# Substitutions in a nanobody against an actinomycete glutaredoxin domain

The starting nanobody sat with all three CDR loops against its target, a glutaredoxin domain-containing protein from Actinomycetes. All structures and binding effects described here were computed, not measured.

Target: MVAPRMRTVPVAIYGHRWCGITQLIRRALDRAGIGYDYVDLDEHPSVYSRLEALTSGRLRTPVVHIDGEWLMEPSLRQVQAVLARHGVRL

Starting binder, numbered sequentially rather than by an antibody scheme: EVQLQASGGGLVQAGGSLRLSCAASRSLRSFFLMGWYRQAPGKQRELVASIAIGDIIKYPDSVKGRFAISRDNAENTVYLQMNSLKPEDTAVYYCNTVDAGLEDFWGQGTQVTVSS

The binder's F32 and I53 lay against a hydrophobic surface formed by the target's helical L51, L54 and T55 and strand residues V63, W70 and M72. Around it, CDR1 hydrogen-bonded to target G68 and W70, CDR2 reached target R58, and D104 in CDR3 formed a salt bridge with target R50.

Each trial modified the parent sequence, the best design up to that point. All substitutions are in the binder.

## I56L

I56 in CDR2 rested against target T55, R58 and M72. The variant's predicted grip was about the same as before. Leucine kept those contacts, suggesting that either branching pattern fit. The parent sequence stayed.

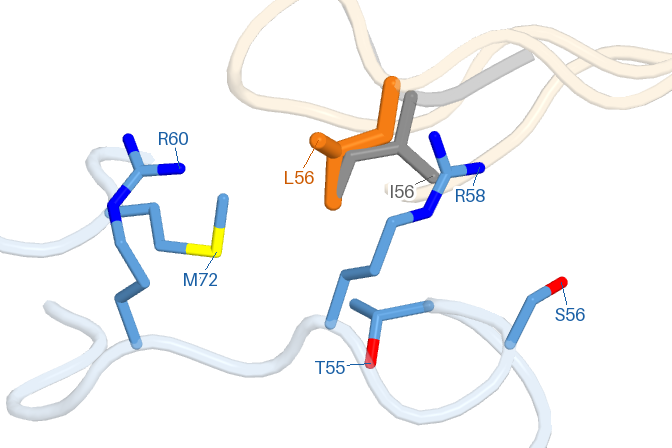
I56L near target T55, R58 and M72, with the old side chain gray, the new one orange and the target blue. Only one of the repeated predictions is pictured each time, with dashes for its possible hydrogen bonds; the text follows the consensus of the predictions, so the two can differ.

## R29H/I56S

R29 in CDR1 touched target E69 and shared a backbone hydrogen bond with W70, while I56 lay beside target M72. Compared with the parent sequence, the variant showed a large predicted loss of affinity and was dropped. No reliable pose emerged. Serine may have removed useful hydrophobic bulk, but histidine's effect could not be separated.

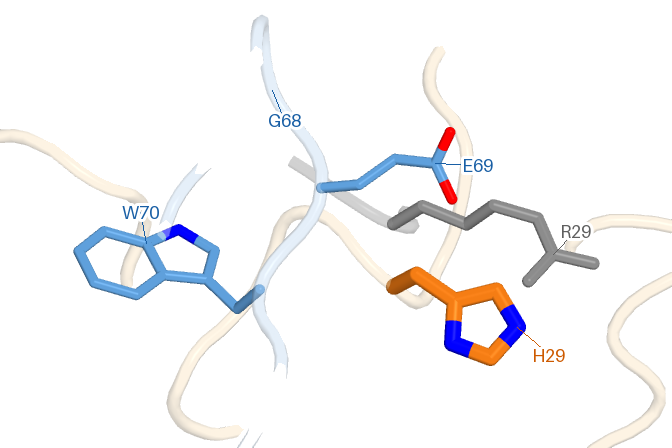
R29H near target G68, E69 and W70.

## F31I/A100Y

F31 only grazed target W70, and A100 in CDR3 sat against target H65. On this prediction, the pair weakened binding, so it was discarded. Y100 reached both H65 and W70, but binder I53 lost target M72 and binder L102 lost W70. The bulky ring may have displaced its neighbors.

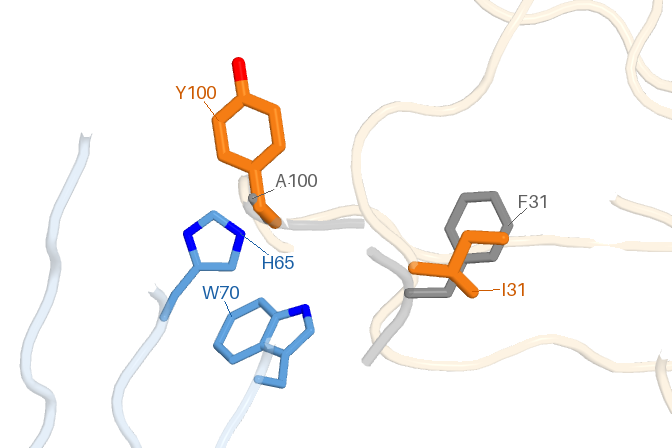
F31I/A100Y near target H65 and W70.

## A52V/I57L

A52 brushed target L54, and the backbone of I57 hydrogen-bonded to target R58. With these CDR2 substitutions, predicted association deteriorated sharply, and the parent sequence stood. The binder could not be placed confidently; valine may have crowded position 52.

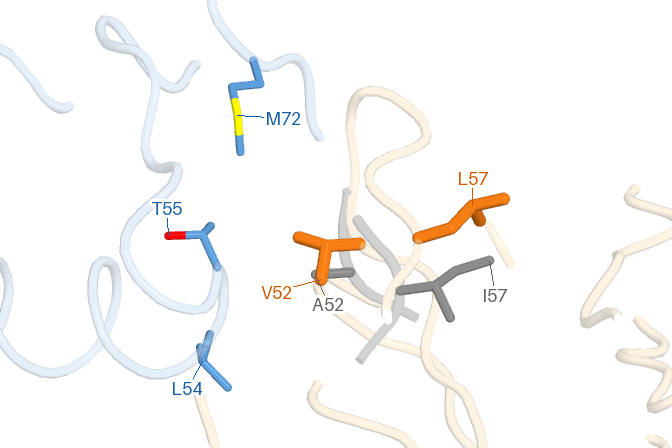
A52V/I57L near target L54, T55 and M72.

## R29S/F32L

R29 lay along target E69 and W70, while F32 contacted target L51, L54, T55 and W70. The variant's predicted grip was far looser, and it was set aside. S29 hydrogen-bonded to target G68 and W70, but L32 missed T55, and binder L102 lost target R50, L51 and W70. Leucine probably filled the hydrophobic site less completely than the ring.

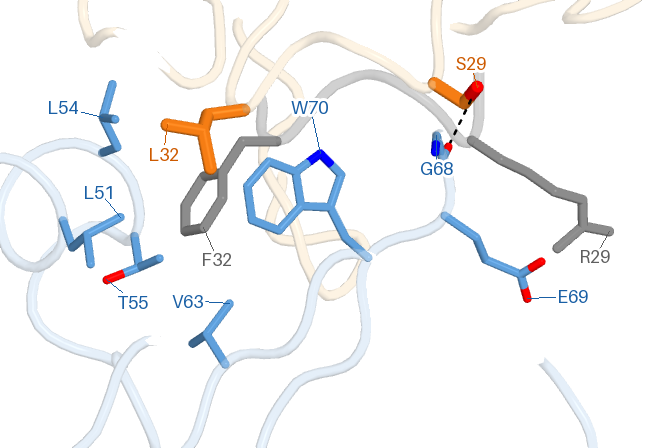
R29S/F32L near target L51, L54, T55, G68 and W70.

## L33I

L33 in CDR1 leaned on target L54. Against the parent sequence, the variant showed a steep loss of predicted affinity and was not kept. No dependable pose was found. Isoleucine is leucine's isomer, so its branching next to the backbone was a likelier problem than its size.

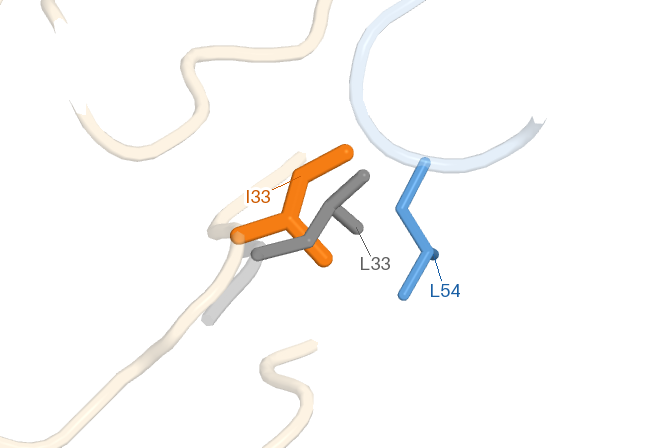
L33I beside target L54.

## I57F/K58N

Binder I57 bonded to target R58 through its backbone, and binder K58 hardly reached target S56. On this prediction, the pair strengthened binding, and it became the parent sequence. F57 kept the backbone bond, while N58 settled against S56 and hydrogen-bonded to it. The short amide plausibly suited this loop better than a long lysine near an arginine.

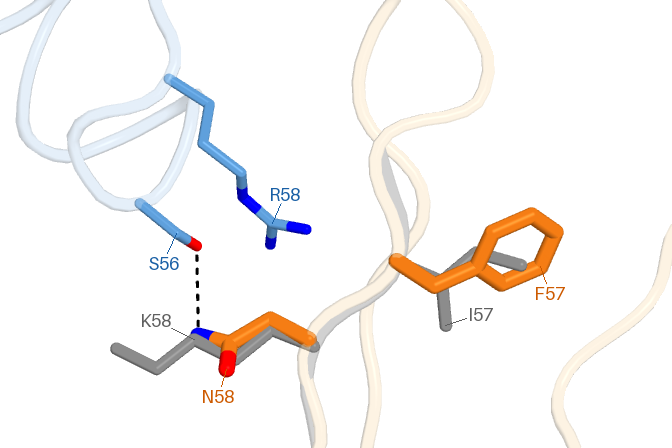
I57F/K58N near target S56 and R58.

## R29Q

In the new parent sequence, R29 only skimmed target G68, E69 and W70. With R29Q, predicted association improved, and the substitution was carried forward. Glutamine touched those residues just as lightly, so the contacts did not explain the gain.

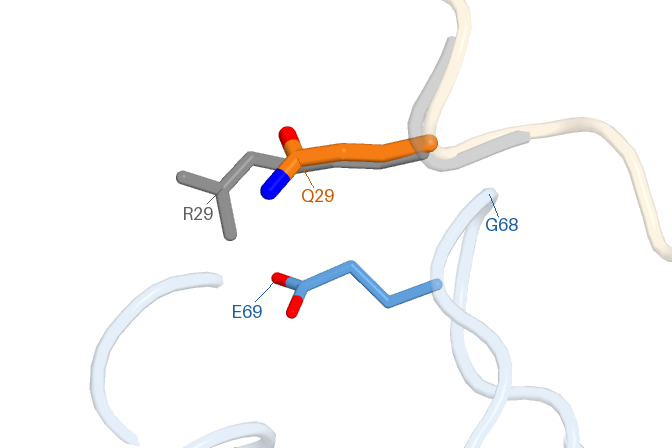
R29Q near target G68 and E69.

## A100L

A100 still rested on target H65. The variant's predicted grip was looser, and alanine stayed. Leucine kept H65, but binder N58 no longer lay closely against target S56. Together with the tyrosine variant, this suggested that extra bulk here disturbed the fit elsewhere.

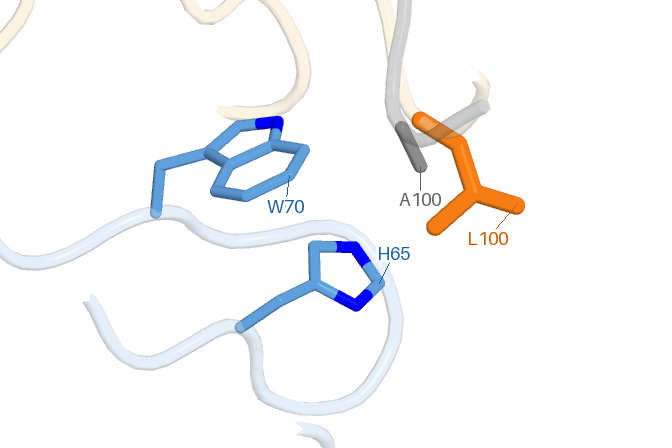
A100L near target H65 and W70.

## L33W/A52G

L33 contacted target L54, which A52 only brushed. Relative to the parent sequence, the variant lost much of its predicted affinity and was discarded. Its pose was uncertain. Tryptophan may have been too large, or glycine may have loosened CDR2.

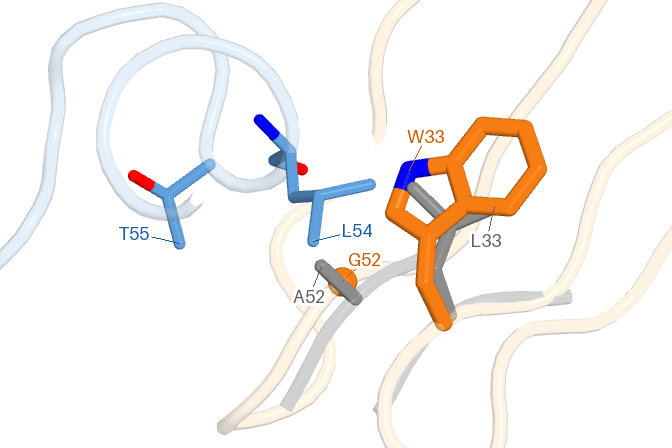
L33W/A52G laid onto the parent sequence's pose, near target L54 and T55.

## S30T/V98L

The backbone of S30 hydrogen-bonded to target W70, and V98 touched target L54. On this prediction, the pair made binding much weaker, so it was dropped. T30 touched target G68 but lacked the hydrogen bond. L98 kept L54, while binder L33, N58 and L102 lost packing contacts. Either enlargement could have shifted the binder.

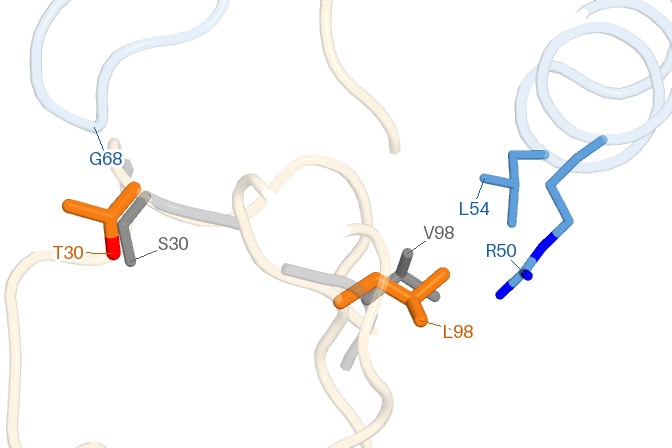
S30T/V98L near target R50, L54 and G68.

## L33V

L33 again started against target L54. With valine, predicted association deteriorated, and the parent sequence remained. V33 kept L54, while binder A100 gained target W70 and binder L102 stopped packing against target R50. Like isoleucine, valine branches next to the backbone, which may suit this position poorly.

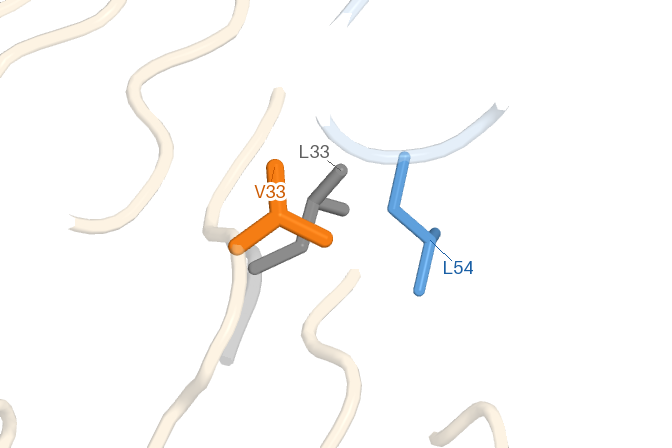
L33V beside target L54.

## F57I/D99L

F57 made the backbone bond to target R58, and D99 grazed target W70. The variant's predicted grip was essentially unchanged, and it was not adopted. I57 scarcely reached R58, L99 remained peripheral, and binder A100 lost target H65. This hinted that N58 mattered more than F57 in the earlier gain, although D99L clouded the comparison.

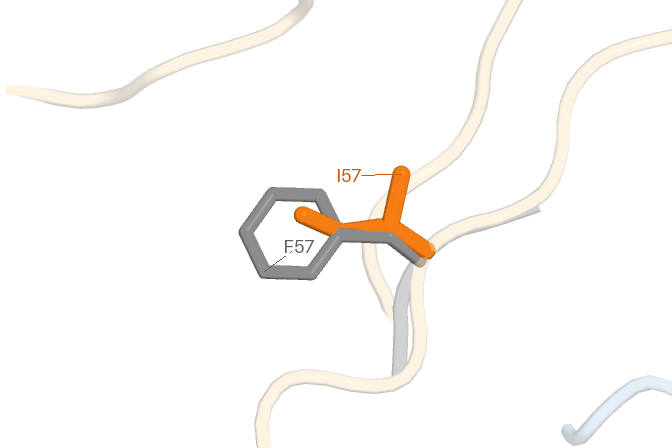
F57I, with no target residue close enough to be drawn.

## L33S/G101N

L33 lay on target L54, while G101 in CDR3 had no steady target contact. Compared with the parent sequence, the variant gained predicted affinity and replaced it. S33 only grazed L54 and N101 made no lasting contact, but binder A52 now met target T55, while binder L102 eased off target R50. Small, unbranched serine may have let CDR2 settle closer, or asparagine may have reshaped CDR3.

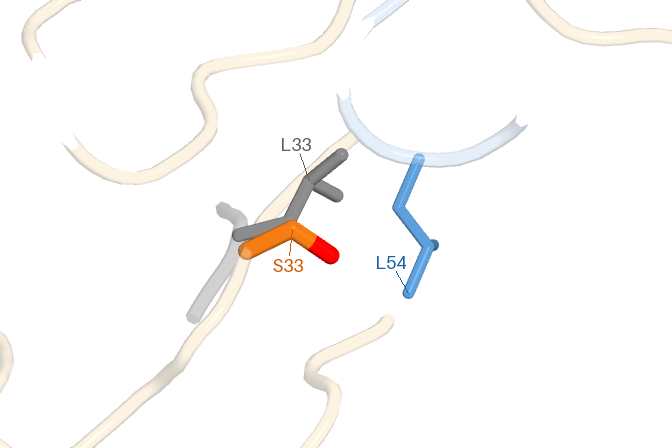
L33S beside target L54.

## F57E/L102V

F57 and L102 hydrogen-bonded through their backbones to target R58 and R50, respectively, and L102 also touched target L51. On this prediction, the pair greatly weakened binding and was not retained. E57 kept its bond without forming a salt bridge. V102 touched R50 and L51 but lost its bond, while binder A100 gained target Y14 and W70, suggesting an unhelpful shift of CDR3.

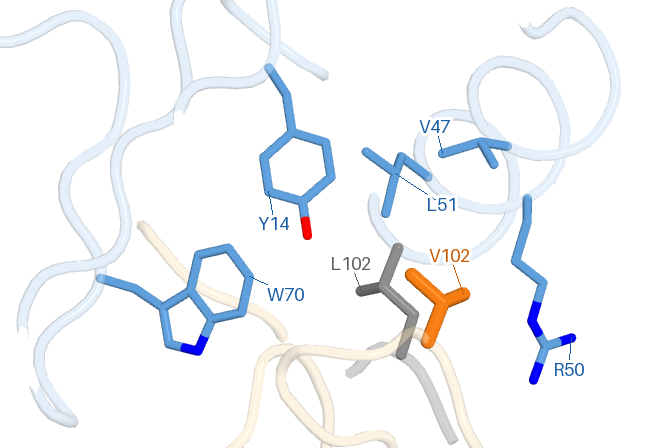
L102V near target Y14, V47, R50, L51 and W70.

## F32V/D99N

F32 spanned target L51, L54, T55 and W70, and D99 grazed W70. With this pair, predicted association deteriorated markedly, and the parent sequence held. V32 lost L51 and T55, N99 made no steady contact, and CDR3 lost target H65 and L51 despite gains at W70 and R50. Valine was probably too small to bridge helix and strand.

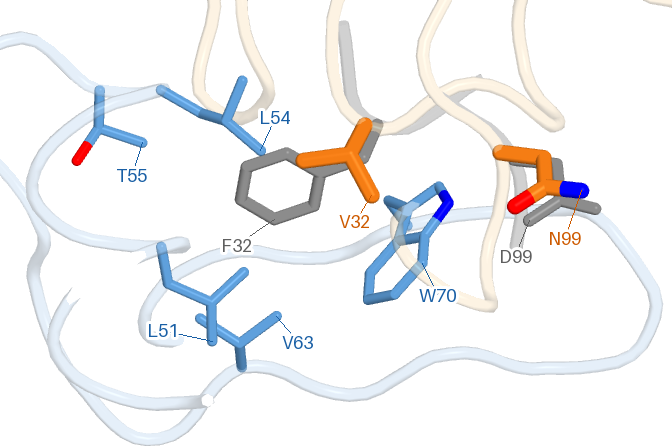
F32V/D99N near target L51, L54, T55, V63 and W70.

## F31Y/I53V

F31 skimmed target W70, while I53 contacted target V63, W70 and M72. The variant's predicted grip was looser, and it was left behind. Y31 stayed peripheral, and V53 exchanged V63 for target L71. The shorter side chain may have underfilled the site.

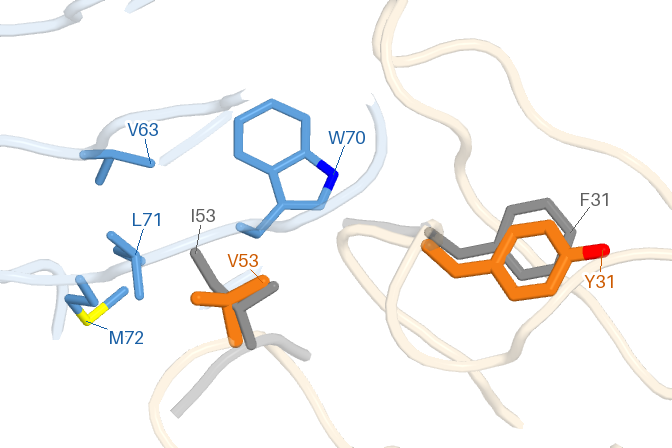
F31Y/I53V near target V63, W70, L71 and M72.

## F32L/A52G

F32 occupied the hydrophobic site, and A52 now rested on target T55. Against the parent sequence, the variant showed a large predicted loss of affinity and was dropped. No trustworthy pose emerged. Both substitutions trimmed side chains that met T55, plausibly undermining the packing there.

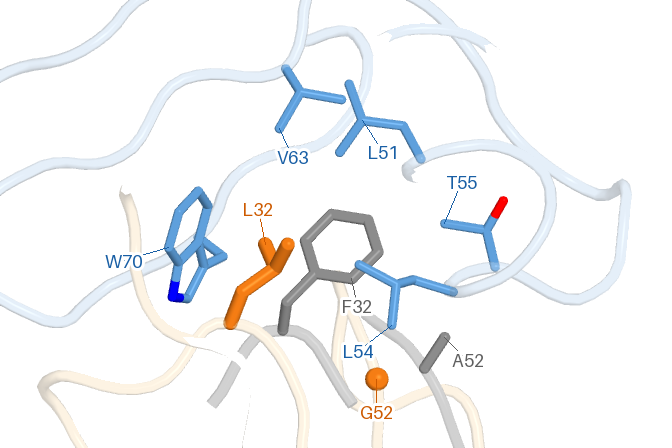
F32L/A52G near target L51, L54, T55, V63 and W70.

## The final design

The best design carried R29Q/L33S/I57F/K58N/G101N. It was predicted to bind far better than the start, with a confidently modelled interface.

Final sequence: EVQLQASGGGLVQAGGSLRLSCAASRSLQSFFSMGWYRQAPGKQRELVASIAIGDIFNYPDSVKGRFAISRDNAENTVYLQMNSLKPEDTAVYYCNTVDANLEDFWGQGTQVTVSS

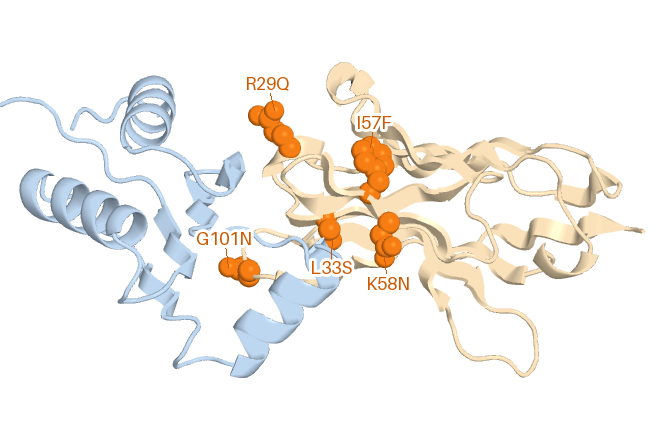
The final complex, with the target pale blue, the binder pale orange and side chains differing from the start as orange spheres.

## What this target wants from a binder

The predictions favored hydrophobic coverage of the target's helix and strands: aromatic F32 across L51, L54, T55 and W70, I53 reaching V63, and isoleucine or leucine at binder position 56 beside M72. Around this core, they favored keeping backbone hydrogen bonds from binder S30 to target W70 and from binder L102 to target R50, along with the D104 salt bridge to R50. A short amide at binder position 58 suited target S56, and glutamine was preferred to arginine at binder position 29.

Elsewhere in the binder, small residues were favored: alanine at 52 and 100, and serine at 33 when paired with N101. The predictions argued against isoleucine or valine at 33, bulk at 100, and shrinking 32, 53 or 102, although that last warning rested entirely on paired substitutions.